# Side-chain choices in a minibinder for bacterial histone H1

The starting design was an 83-residue minibinder that laid two helices against a helical surface of bacterial histone H1.

Target sequence: MSRFTELRDLVNSFEKDFIKFYDKGNKSAGTRVRKAMNELKRKAQEIRKEVQELKAKMTEGGENPPTQ

Starting binder: SRREAIRFVRRVLRVAKRLVREMYETGNLKLLEELLDVLYDSLTYLQAADRDASPEELERKRRRTERALRRVIRENRRDRAAQ

Co-folded model of the target and the binder:
Amino acid sequence: MSRFTELRDLVNSFEKDFIKFYDKGNKSAGTRVRKAMNELKRKAQEIRKEVQELKAKMTEGGENPPTQ
Amino acid sequence: SRREAIRFVRRVLRVAKRLVREMYETGNLKLLEELLDVLYDSLTYLQAADRDASPEELERKRRRTERALRRVIRENRRDRAAQ
Repeated sequence: MSRFTELRDLVNSFEKDFIKFYDKGNKSAGTRVRKAMNELKRKAQEIRKEVQELKAKMTEGGENPPTQ
Repeated sequence: SRREAIRFVRRVLRVAKRLVREMYETGNLKLLEELLDVLYDSLTYLQAADRDASPEELERKRRRTERALRRVIRENRRDRAAQ
């Protein structure tokens, strides 16, 4: 499963629970919203780490920047 | 207020659903990371509103997050135009 598909599903699921909690007052959804916030933060940190590692490999690998 | 924070987060979510699809088309992972940062910031704004933070703190968080959201939207439009 690609990172885009995972993120799309996470955002859609979070949106559904957000609406249930803040629009409908569903308290169980409030707990899920809080947990999903932590998951989104963790996923963002994972993506940052991947981007940093790719940049480090490009520098170490000796690949020159594009001429443009 | 709390109601304003809830409306703002709902707007960020609507934008995020659309931008995730568009960023998938362009493959821009860096911009996607920036979008997730904006979403997280909007939720910290809502959490502050839930704790009755001062009006000055709430306005500061709202403006910071709103500027970041507008920047991500602008950059995504430029990326798509370059395709």

All structures and binding changes described here were computed, and none was checked by measurement.

Binder helix 1 ran from target F18 and Y22 toward target F4, forming salt bridges with target D23 and E15. Helix 2 ran back past target R48, A44 and M37. Each mutant was made from the best sequence so far, the working design, and compared with it. Residues marked "target" are the histone's, and all others are the binder's.

## The middle of the two helices

With V20I and D37L made together, recognition of the target was predicted to improve. I20 kept valine's contact with target R8 and also reached target V11, while L37 traded a salt bridge to target R48 for packing against target A44. Added hydrophobic contact was a plausible cause, though neither mutation was tested alone. Both entered the working design.

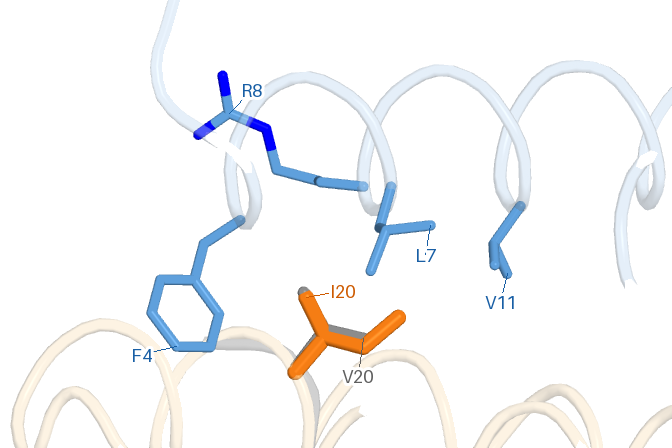
V20I near target F4, L7, R8 and V11, with the old side chain gray, the new one orange and target residues blue. Only one of the repeated predictions is pictured each time, with dashes for its possible hydrogen bonds; some don't hold up in repeat predictions, and the text doesn't count them.

Introduced into the binder, Y40W left predicted affinity about the same. Tyrosine had rested against target M37 and K41, whereas tryptophan met only the lysine. The larger ring apparently added nothing, and Y40 stayed.

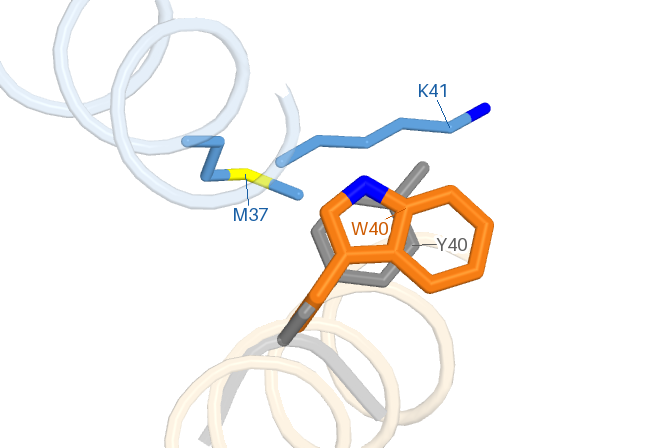
Y40W beside target M37 and K41.

Applied to the working design, E33V with L46Y disfavored binding in the model. V33 preserved the local packing but could not form the salt bridge to target R48. Y46 gained a hydrogen bond to target Y22 while losing contact with target F18. Either loss could have mattered, and the pair was dropped.

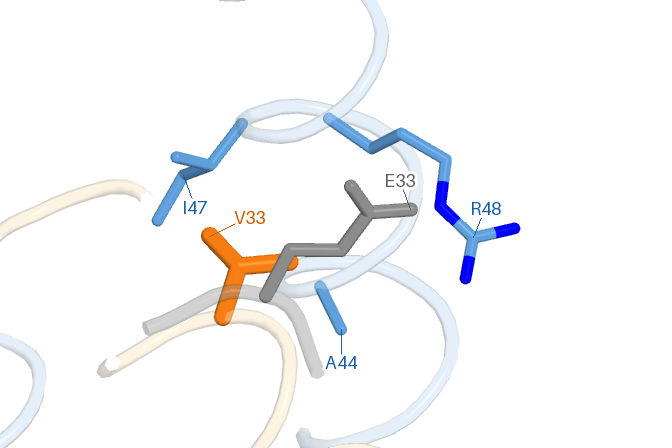
E33V among target A44, I47 and R48.

## Around the target's phenylalanines and M37

The mutant carrying N28L and L32R showed essentially unchanged predicted binding. Loop position 28 made little contact in either form. L32 had lain against target F4, L7 and I47, but arginine only grazed target L7. New contacts from L31 to target R3 and I47 may have compensated. Neither mutation was kept.

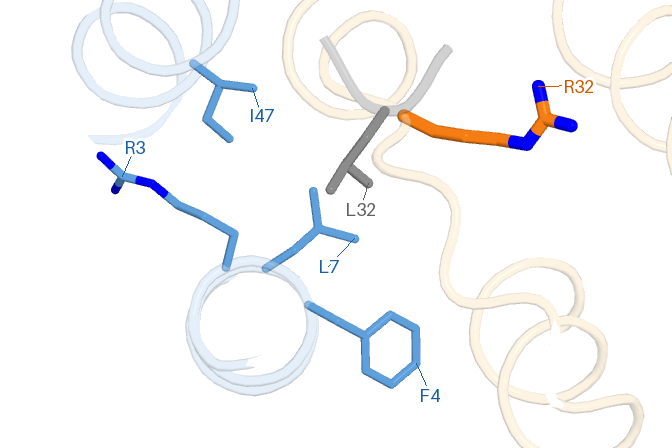
L32R near target R3, F4, L7 and I47.

L13M with E33K seemed, by computation, to hurt binding. Methionine met target F14, E15 and F18 just as leucine had. K33 also kept its packing partners, but put a positive charge where glutamate had paired with target R48. That made the charge reversal a reasonable suspect, although it was not isolated. Both were discarded.

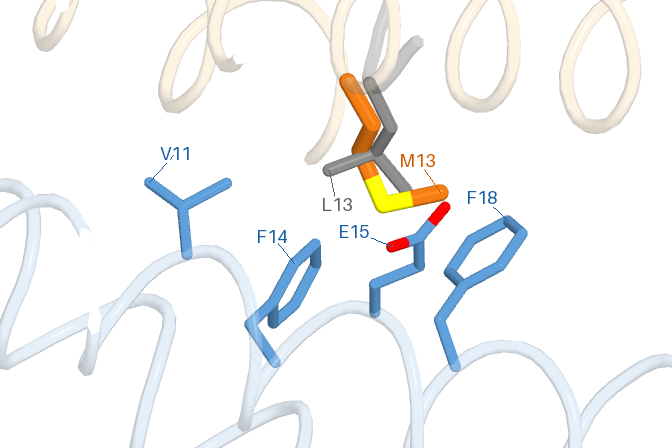
L13M near target V11, F14, E15 and F18.

Y40V kept modelled binding steady. The smaller side chain exchanged target M37 for target L40 and still touched target K41, suggesting that an aromatic ring was dispensable here. The working design retained tyrosine.

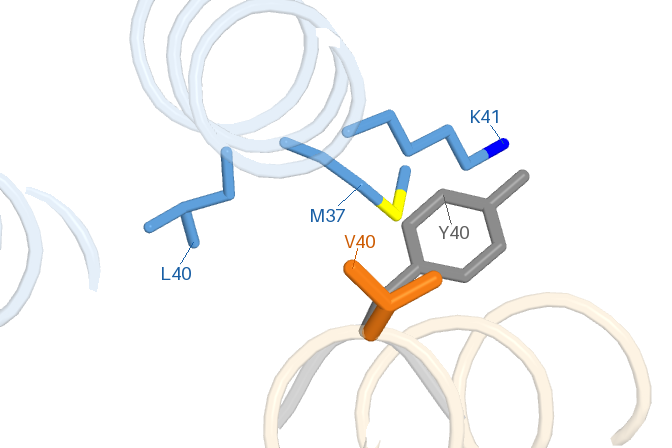
Y40V beside target M37, L40 and K41.

Once L43Y was made, target recognition was expected to improve. Leucine had contacted target F14 and M37, and tyrosine extended that reach to target V33 and R34. Nearby L36 and L39 also gained contacts, though some others were lost. The larger ring probably filled this patch more fully, and Y43 was carried forward.

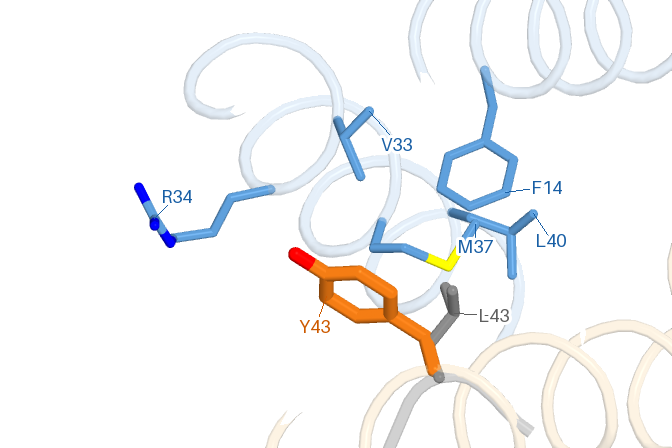
L43Y among target F14, V33, R34, M37 and L40.

## The surface between target F4 and R48

I20D gave a severely compromised predicted affinity. Isoleucine, which now sat against target F4, was replaced by an aspartate that formed a salt bridge with target R8. The ion pair probably could not repay the lost hydrophobic packing and the cost of stripping water from a carboxylate. I20 stayed.

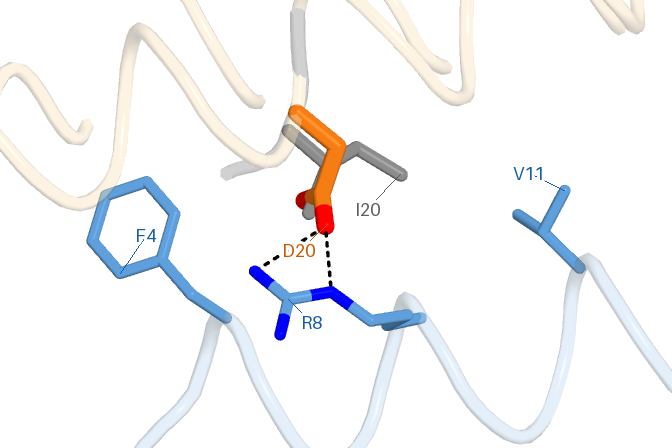
I20D near target F4, R8 and V11.

Applied together, R21Q, L32F and E33W disfavored computed binding. Q21 lost arginine's contact with target F4, while F32 picked up that ring but left target I47. W33 touched the same residues as glutamate. Two new aromatics may have crowded the area, but the contacts did not establish a cause. None was retained.

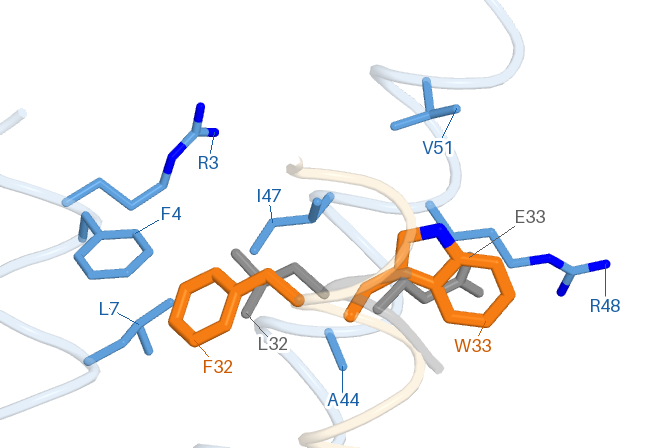
E33W and L32F near target F4, L7, A44, I47 and R48.

The E33A mutant showed improved predicted binding. Alanine held on to target A44 and I47 but no longer reached target R48. In this working design, glutamate had been lying against that arginine without a salt bridge, so removing a poorly paired charge may have helped. I20 also regained target R8 and V11, and A33 was adopted.

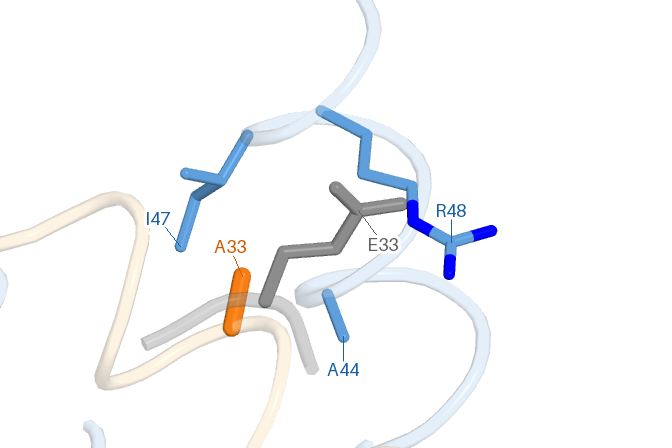
E33A beside target A44, I47 and R48.

L37M seemed not to matter for modelled binding. Both side chains lay across target K41, A44 and R48, consistent with one hydrophobic residue standing in for another of similar size. L37 remained.

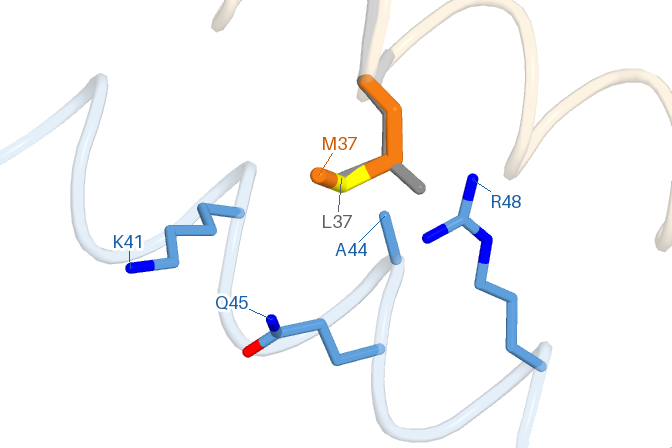
L37M near target K41, A44, Q45 and R48.

## The face bearing target F18, Y22 and M37

R10H combined with L29F lowered predicted binding. H10 touched target F18 but gave up the salt bridge to target D23. At the other end, L29 had nestled among target R3, F4 and I47, whereas phenylalanine only brushed target I47 and V51. Either change could have loosened the interface, and both were left out.

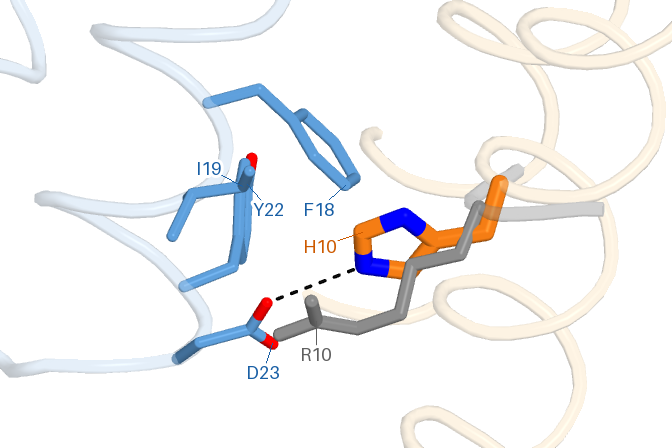
R10H near target F18, I19, Y22 and D23.

With I6L, Y40R and Y43H in place, recognition was predicted to deteriorate sharply. L6 lost target F18, and R40 brought a positive charge close to target K41. H43 still met target V33 and M37 and added a hydrogen bond to target Y22. Lost packing, repulsion and a smaller, more polar ring were all possible causes. The mutant was set aside.

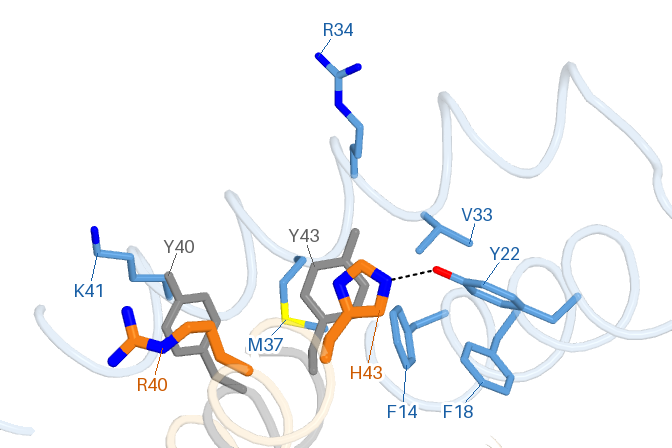
Y43H and Y40R near target Y22, V33, M37 and K41.

Introduced alone, L13I conserved the computed affinity. Isoleucine kept target F14 and E15 and added target F18, but the extra contact brought no clear benefit. The working design was unchanged.

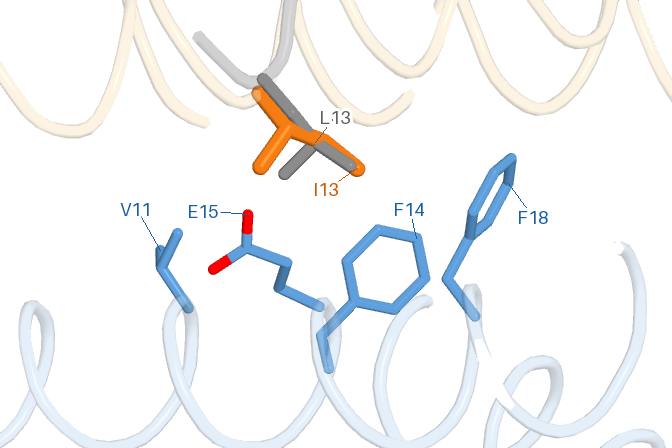
L13I among target V11, F14, E15 and F18.

Applied to the working design, Y40A was binding-neutral in the prediction. Alanine lost target M37 and still touched target K41. Together with the tryptophan and valine results, this suggested that side-chain size mattered little at position 40. Tyrosine again stayed.

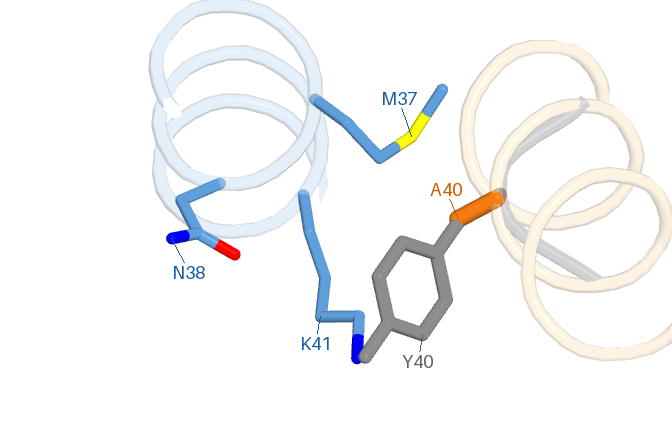
Y40A beside target M37, N38 and K41.

The mutant with I20L and L39I showed about the same modelled binding. Both positions let go of target V11, with L20 gaining target F4 and L7 and I39 gaining target L40. The swaps appeared simply to redistribute hydrophobic packing, and neither was kept.

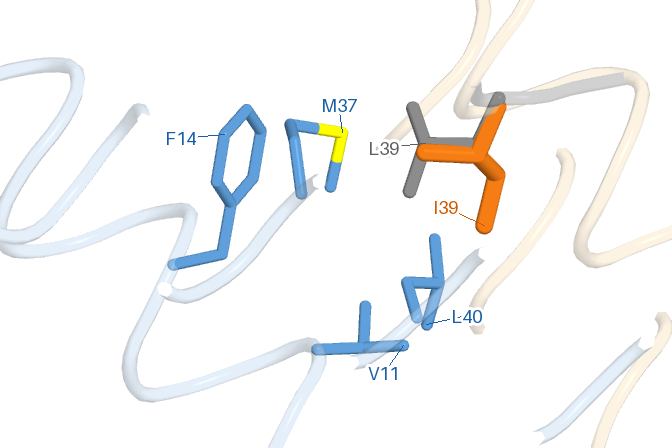
L39I near target V11, F14, M37 and L40.

L13I, A33E and D50E together seemed to help predicted binding. I13 added target F18, and the restored E33 formed a salt bridge with target R48 as E34 lost its own. D50 had scarcely reached target Y22, but the longer glutamate packed against it and made a hydrogen bond. Since L13I alone had been neutral and removing E33 had helped, D50E was a tempting explanation, but it was never isolated. All three were kept.

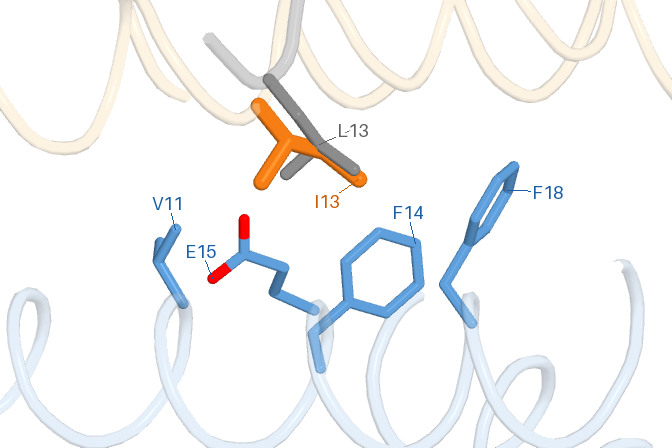
L13I, from the triple mutant, near target V11, F14, E15 and F18.

## The whole interface

That last mutant was the best overall, with a confidently modelled interface and far better predicted binding than the start. Its net mutations were L13I, V20I, D37L, L43Y and D50E.

Final binder: SRREAIRFVRRVIRVAKRLIREMYETGNLKLLEELLLVLYDSYTYLQAAERDASPEELERKRRRTERALRRVIRENRRDRAAQ

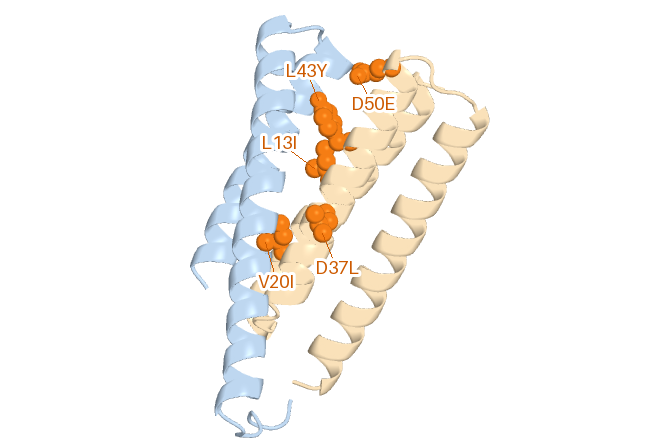
The final complex, with the target pale blue, the binder pale orange and side chains that differ from the start as orange spheres.

The predictions favored a hydrophobic strip along both helices. I6, V9, I13 and L46 gathered around target F18, L29 met target F4 and I47, and L36, L37 and L39 covered the middle. The clearest preferences were an aliphatic residue such as isoleucine or leucine at position 20, and tyrosine over leucine at 43. Position 40 accepted both small and large uncharged side chains.

The favored design also had polar side chains long enough to reach their partners: R10 to target D23, K17 to target E15 and E50 to target Y22. Position 33 appeared to depend on context, with alanine preferred over an unpaired glutamate but a salt-bridged glutamate present in the best design.

The predictions argued most directly against aspartate at 20. On weaker evidence from combined mutations, they also discouraged positive charges facing target K41 or R48, shortening R10, and bulky aromatics at 29, 32 and 33.